The target was a transcriptional regulator from Cytophagales, possibly a single domain of the full protein.

Target sequence: MKIEEALKTNKFKSDQHKAMINIMFTASWLRNKVVGKLKCYGISQEQYNVLRILRGSYPTPLCAKDITDRMIDKNSNTTRIMDKLIVKKYINKWRGEVDRREVNISITDSGLDLLKEIDEIEAINKPNYLNLSDTESVLLSTLLDKLREEKRD

The binder was an 84-residue helical minibinder.

Starting sequence: KLKEVLEYADDQIDAQFKDPPKELRDALMEFFKQKYKYEQGQDKKKFKKAKKKIEKLLKKYPKFEMNFMQLKFDIMFYLKDLNQ

Here is the predicted structure of the unmutated complex.
Amino acid sequence: MKIEEALKTNKFKSDQHKAMINIMFTASWLRNKVVGKLKCYGISQEQYNVLRILRGSYPTPLCAKDITDRMIDKNSNTTRIMDKLIVKKYINKWRGEVDRREVNISITDSGLDLLKEIDEIEAINKPNYLNLSDTESVLLSTLLDKLREEKRD
Amino acid sequence: KLKEVLEYADDQIDAQFKDPPKELRDALMEFFKQKYKYEQGQDKKKFKKAKKKIEKLLKKYPKFEMNFMQLKFDIMFYLKDLNQ
Repeated sequence: MKIEEALKTNKFKSDQHKAMINIMFTASWLRNKVVGKLKCYGISQEQYNVLRILRGSYPTPLCAKDITDRMIDKNSNTTRIMDKLIVKKYINKWRGEVDRREVNISITDSGLDLLKEIDEIEAINKPNYLNLSDTESVLLSTLLDKLREEKRD
Repeated sequence: KLKEVLEYADDQIDAQFKDPPKELRDALMEFFKQKYKYEQGQDKKKFKKAKKKIEKLLKKYPKFEMNFMQLKFDIMFYLKDLNQ
């Protein structure tokens, strides 16, 4: 489906504006592929991302800032995401023994088991989401990197 | 089911909106609810009202405009899969 059909408009401010919207649209399309896979495990993509960050540091606990700094999307409400994971018993939160102002967060055994189950299924099912040739994929990656570059004086 | 849609909505708002004002968060949840109901053939007026309220709030809180555009695309794909 072309972006004009998806948005029911041909009126874009510019080709650059159209490309920006198409990038956002495509990001949602890709995200929805992951959401479908995670739904049967009862977690969101951002909850899954937090669990992976904590597993990567296991057994060393992290603070909320450490988790936020490692999230791809800095706009995420990490506190609410962690609260939901605490309710599901996939993570623990406690105060430090020496500095009681220090807040520690660690993944539980249940959280590790969940990630192991998800990893096992991901290893079996590795779908190709992109209908692009290798040459087209290289070009797209180059253009996306260029897009994020600041202009030089 | 509505409960499932609202749970998804809550998670997506957490994913994409950092500390939104309560009035905006509540309007976003209502938008999800009414978008789902509209696609089930219900109450076009409530959906239009929910959409207009978001547009008004985004003029008040313009830093969330791009987040809402992204959320609209997320909702579109989610509801398409849900209706299969």

The site combined a largely hydrophobic helical surface around the target's Ile21, Met24, Phe25 and Trp29 with a polar region that included Glu46, the loop from Asp73 to Asn77, Arg80 and Lys84. The binder's fourth helix lay on the hydrophobic surface, while its first helix faced the polar region. All structures and binding outcomes here were computed, and none was measured. Each candidate was made from, and compared with, the best design so far, called the reference.

The first candidate, Q16H in the binder's first helix, was predicted to be beneficial and became the reference. Like the glutamine before it, His16 only grazed the target's Arg31, Asp73 and Asn75, so the contacts did not explain the gain.

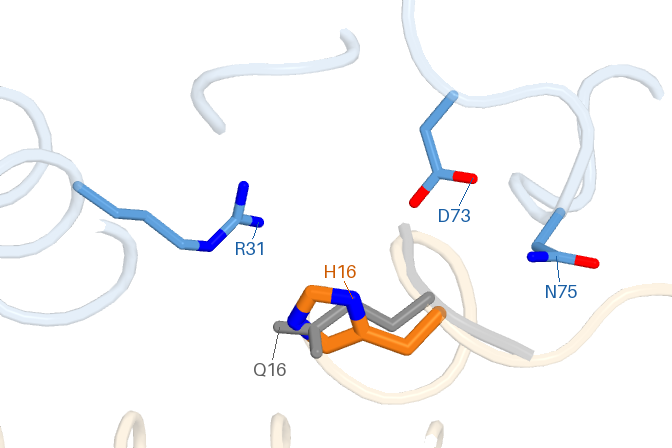
Q16H beside the target's Arg31, Asp73 and Asn75, with the old side chain gray, the new one orange and target residues blue. In every panel, a dashed line is a polar contact in that particular model; the text counts only contacts that most of the models share.

Y8L, in the same helix, yielded predicted binding equivalent to the reference and was not kept. The binder's Tyr8 had rested against the target's Val35, which leucine scarcely reached, while the binder's Glu4 gained packing against the target's Lys39. The aromatic contact appeared dispensable, or its loss was offset.

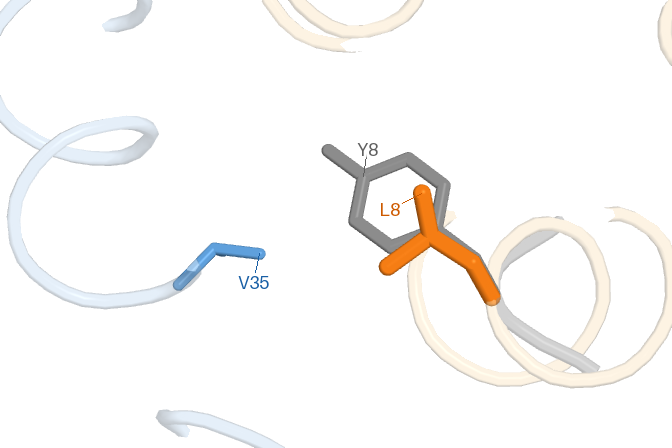
Y8L beside the target's Val35.

K18H with M66D made a likely poorer binder than the reference. In the loop after the first helix, His18 preserved the lysine's packing and backbone hydrogen bond with the target's Asn75. In the fourth helix, Asp66 gave up most of the methionine's contact with the target's Met20 and Met24. A carboxylate beside those greasy side chains was the more plausible cause, though neither substitution was tested alone.

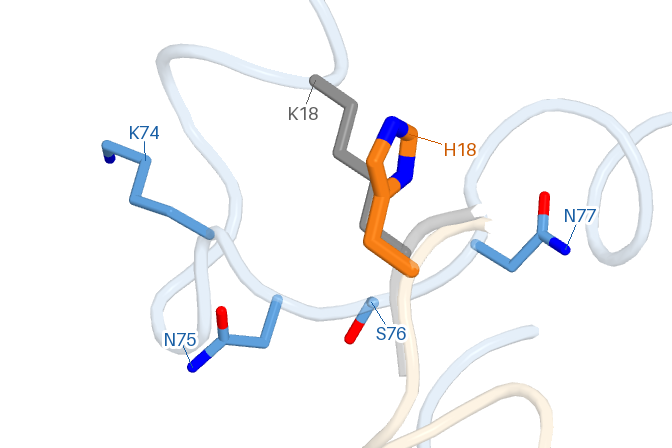
K18H beside the target's loop from Lys74 to Asn77.

With A15D and K45E, binding was expected to decrease. The binder's Ala15, in the first helix, had sat against the target's Glu46 and hydrogen-bonded through its backbone to Ser76. Aspartate kept both contacts and added hydrogen bonds to the target's Ser44 and the backbone of Gln45 and Glu46, but it placed one acid beside another. The salt bridge from the binder's Glu4 to the target's Lys39 also disappeared. Binder position 45, in the third helix, made no lasting contact, though its charge reversal could have contributed.

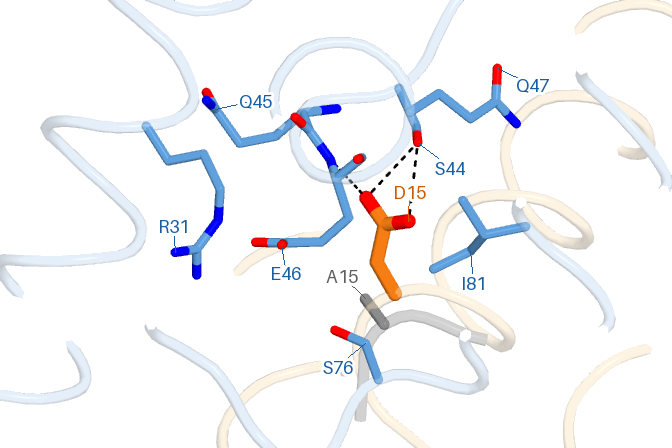
A15D among target residues including Ser44, Gln45, Glu46 and Ser76.

The candidate pairing E4K with Q70L was predicted to be detrimental. In the first helix, lysine removed the salt bridge to the target's Lys39. In the fourth, leucine still lay against the target's Met24 but lost the hydrogen bonds that Gln70 had made to Ser28 and the Met24 backbone. Either loss could have mattered.

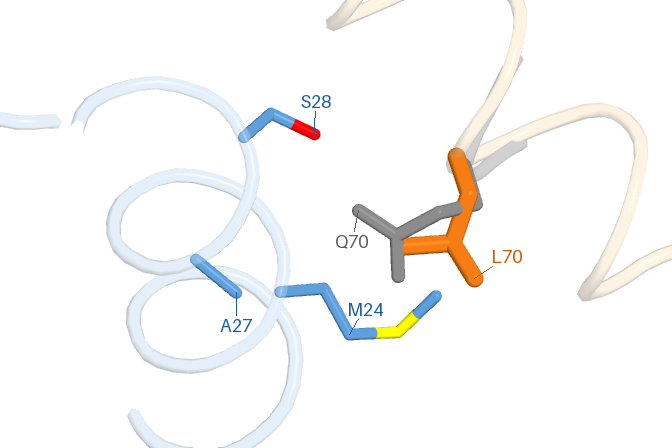
Q70L beside the target's Met24, Ala27 and Ser28.

A15I yielded a looser binder in the prediction. Isoleucine retained the contacts with the target's Glu46 and Ser76 and added a backbone hydrogen bond to the latter, so no lost contact accounted for the result. With both a charged and a hydrophobic replacement faring badly, the position seemed to have little room beyond a methyl group.

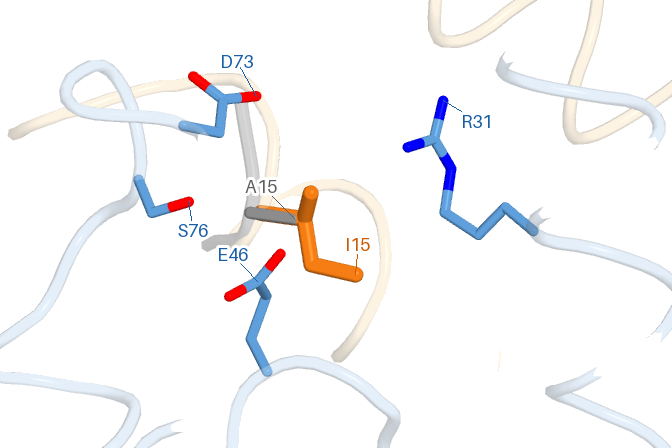
A15I near the target's Arg31, Glu46, Asp73 and Ser76.

R25F, in the binder's second helix, was likely on par with the reference and was set aside. Phenylalanine kept the packing against the target's Arg80 while removing a close approach between positive charges. That repulsion had apparently cost little.

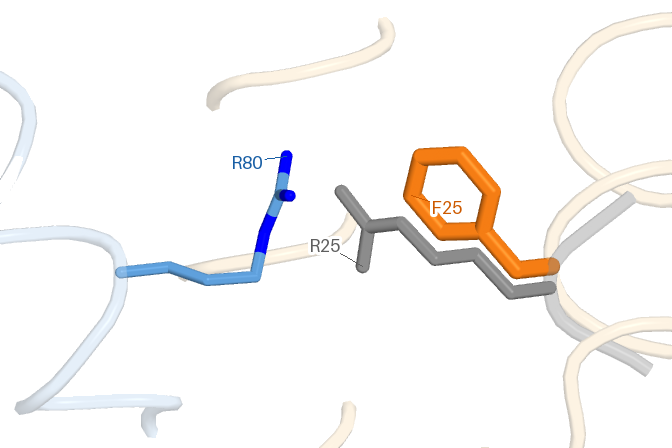
R25F beside the target's Arg80.

With M76K in the fourth helix, binding was expected to stay level, and the reference stood. Lysine leaned on the target's Phe25 as methionine had, presumably using its aliphatic stem while leaving the charged tip in solvent.

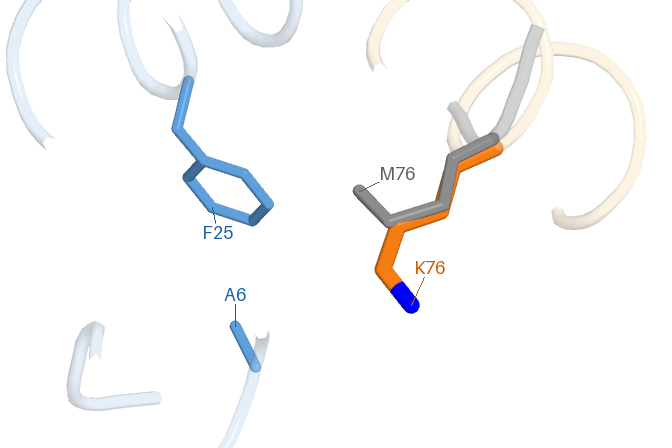
M76K near the target's Ala6 and Phe25.

Q70I was predicted to be detrimental. Like leucine, isoleucine held on to the target's Met24 but lost the hydrogen bonds to its backbone and to Ser28. This time the substitution stood alone, which suggested that the glutamine's amide supplied something hydrophobic packing could not replace.

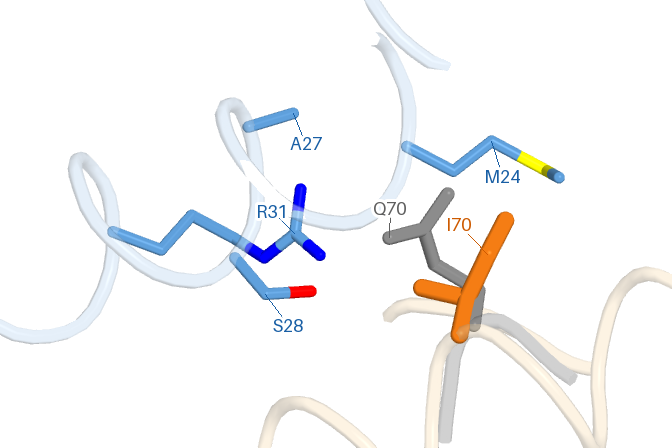
Q70I beside the target's Met24, Ala27, Ser28 and Arg31.

Q12E with K63Q yielded a tighter predicted binder, and both were carried into the new reference. In the first helix, Glu12 turned a hydrogen bond with the target's Arg31 into a salt bridge. Binder position 63, in the fourth helix, had no persistent contact before or after. The new charge pair was the natural explanation, although it was never isolated.

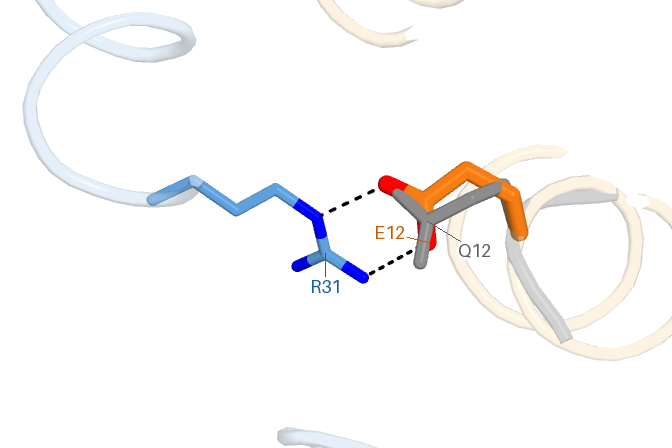
Q12E beside the target's Arg31.

A9V, R25F, L57A and I75F together gave a likely better binder, which became the reference. Binder positions 9, 57 and 75, in the first, third and fourth helices, had no stable contact with the target in either form. The binder's Phe25 merely brushed the target's Arg80, again removing the like-charge approach, and its Asp14 gained packing on the target's Ile81. R25F alone had made no clear difference earlier, so subtle changes in the binder's own packing may have helped, but no single substitution could be credited.

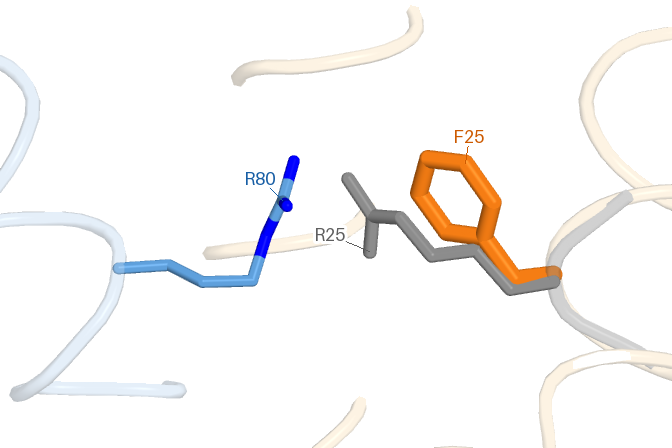
R25F, one of this candidate's substitutions, near the target's Arg80.

With F17I, D74P, K80M and L82I, binding was expected to fall sharply. The binder's Asp74 had hydrogen-bonded to the target's Ser28 and formed a salt bridge with Arg31, whereas proline only rested against Ser28. Proline also lacks a backbone NH and may have distorted the fourth helix, consistent with the binder's Met66 losing its hold on the target's Met20 and Met24. The other substituted positions had only marginal contacts, making D74P the leading suspect, though an unproven one.

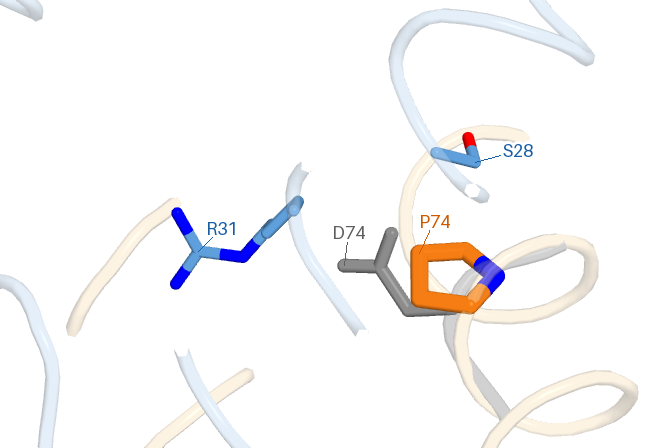
D74P beside the target's Ser28 and Arg31.

F77Q, also in the fourth helix, was predicted to be strongly detrimental. Glutamine reached the same target residues as the ring had, namely Phe25, Ser28, Trp29 and Asn32, but a flexible polar amide was probably a poor substitute between aromatic neighbours. The binder's Met66 also lost contact with the target's Met20, and its Gln70 lost a backbone hydrogen bond to Ser28.

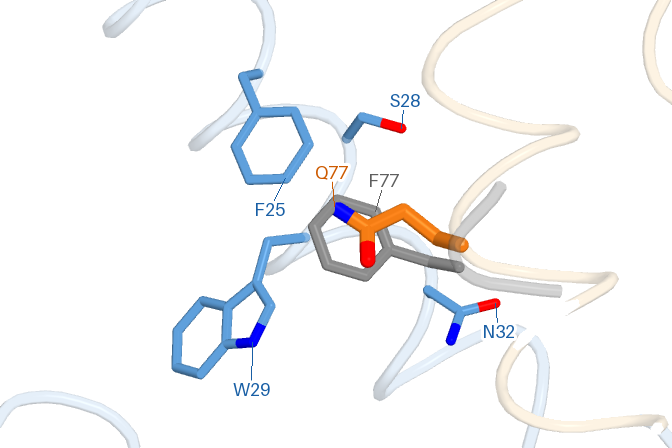
F77Q among the target's Phe25, Ser28, Trp29 and Asn32.

A15N yielded a much looser binder in the prediction. Asparagine kept the alanine's contacts and added a hydrogen bond to the target's Ser44, but farther along the helix the binder's Tyr8 came away from the target's Val35. Acidic, hydrophobic and neutral polar replacements had now all accompanied losses, pointing to size as the shared problem.

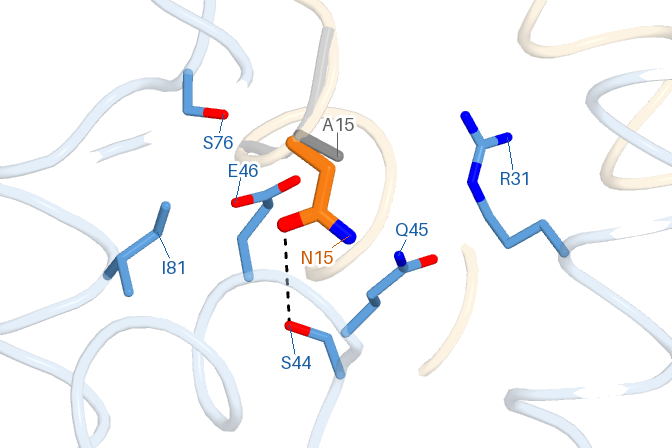
A15N among target residues including Ser44, Glu46 and Ser76.

F17V with D81E was likely poorer than the reference. Valine in the binder's loop, like phenylalanine, only skimmed the target's Asn75 and Asn77. Near the end of the fourth helix, the longer Glu81 lost the hydrogen bond that aspartate had made to the target's Asn32, and the binder's Met69 slipped off the target's Ile21. A mismatch in reach was plausible, but so was a loss of support for the loop from the smaller valine.

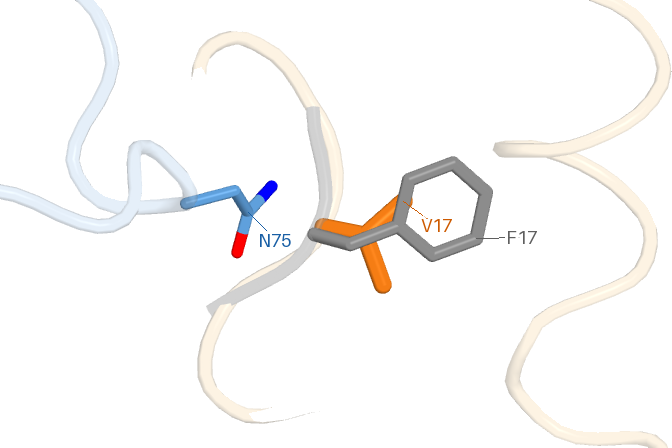
F17V near the target's Asn75.

With A15N and H16Q together, binding was expected to decrease greatly. Asn15 again bonded to the target's Ser44, while Gln16 no longer grazed Asp73. The binder's Tyr8 and Asp14 lost their packing on the target's Val35 and Ile81, respectively. A15N alone had already caused a large predicted loss, so this said little about position 16.

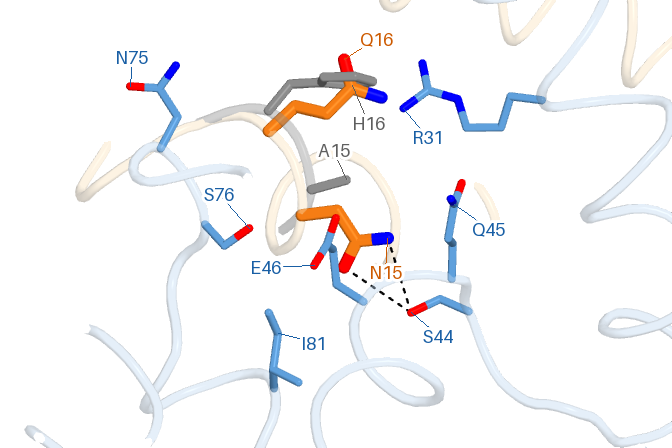
A15N and H16Q among target residues including Arg31, Ser44, Glu46, Asn75 and Ser76.

H16Q on its own was predicted to be strongly detrimental. The restored glutamine kept only a faint contact with the target's Asn75, losing those with Arg31 and Asp73, and the binder's Asp14 again came off the target's Ile81. Such light contacts hardly explained so large an effect, but histidine had now been preferred in two backgrounds, perhaps because it helped seat the end of the first helix.

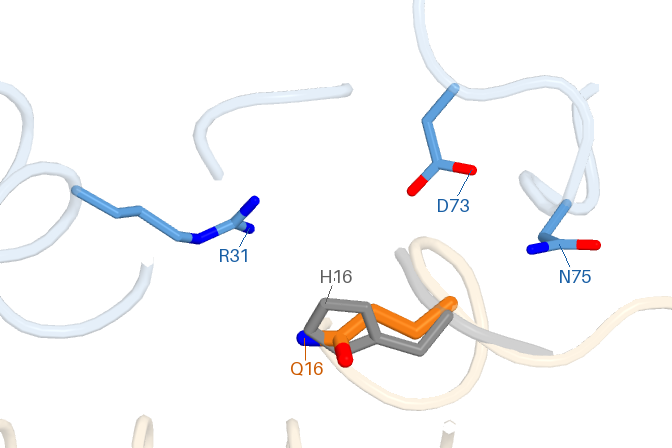
H16Q near the target's Arg31, Asp73 and Asn75.

The best design overall was the reference carrying A9V, Q12E, Q16H, R25F, L57A, K63Q and I75F. It was predicted to bind far better than the starting design, with a confidently modelled interface.

Final sequence: KLKEVLEYVDDEIDAHFKDPPKELFDALMEFFKQKYKYEQGQDKKKFKKAKKKIEKALKKYPQFEMNFMQLKFDFMFYLKDLNQ

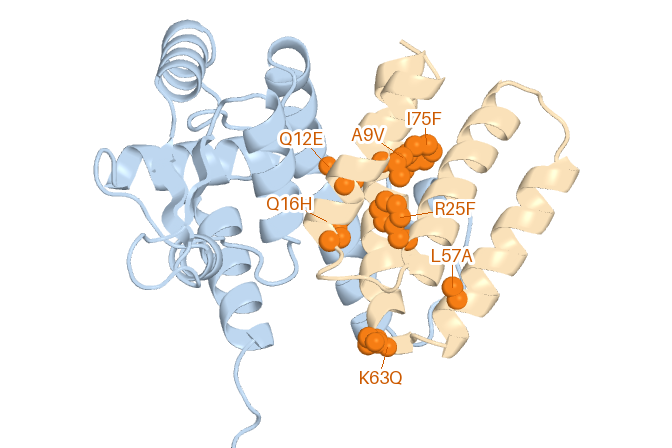
The final complex, with the target pale blue, the binder pale orange and side chains that differ from the start shown as orange spheres.

Against the target's hydrophobic surface, the predictions favored a fourth helix that mixed nonpolar packing with well-placed polar groups. The binder's Phe77 lay against the target's Phe25 and Trp29, and its Met66, Met69 and Phe73 covered the patch around Met24, although the last two were never varied. Alongside them, the binder's Gln70 supplied an amide for the target's Ser28 and Met24 backbone. Short acids at binder positions 74 and 81 served the target's Ser28, Arg31 and Asn32, though these positions, like 66, were only changed in combination.

On the first helix, the predictions favored a small alanine at 15, histidine at 16 and probably glutamate at 12 to pair with the target's Arg31. The binder's Asp10, Asp11 and Asp14, also untested, met the basic patch at the target's Arg80 and Lys84. Binder positions 8, 25 and 76 tolerated the substitutions tried. The changes to avoid were larger side chains at 15 even when they added hydrogen bonds, a return to glutamine at 16, aliphatic replacements at 70, a polar residue in place of the ring at 77 and, less certainly, an acid at 66 or proline within the fourth helix.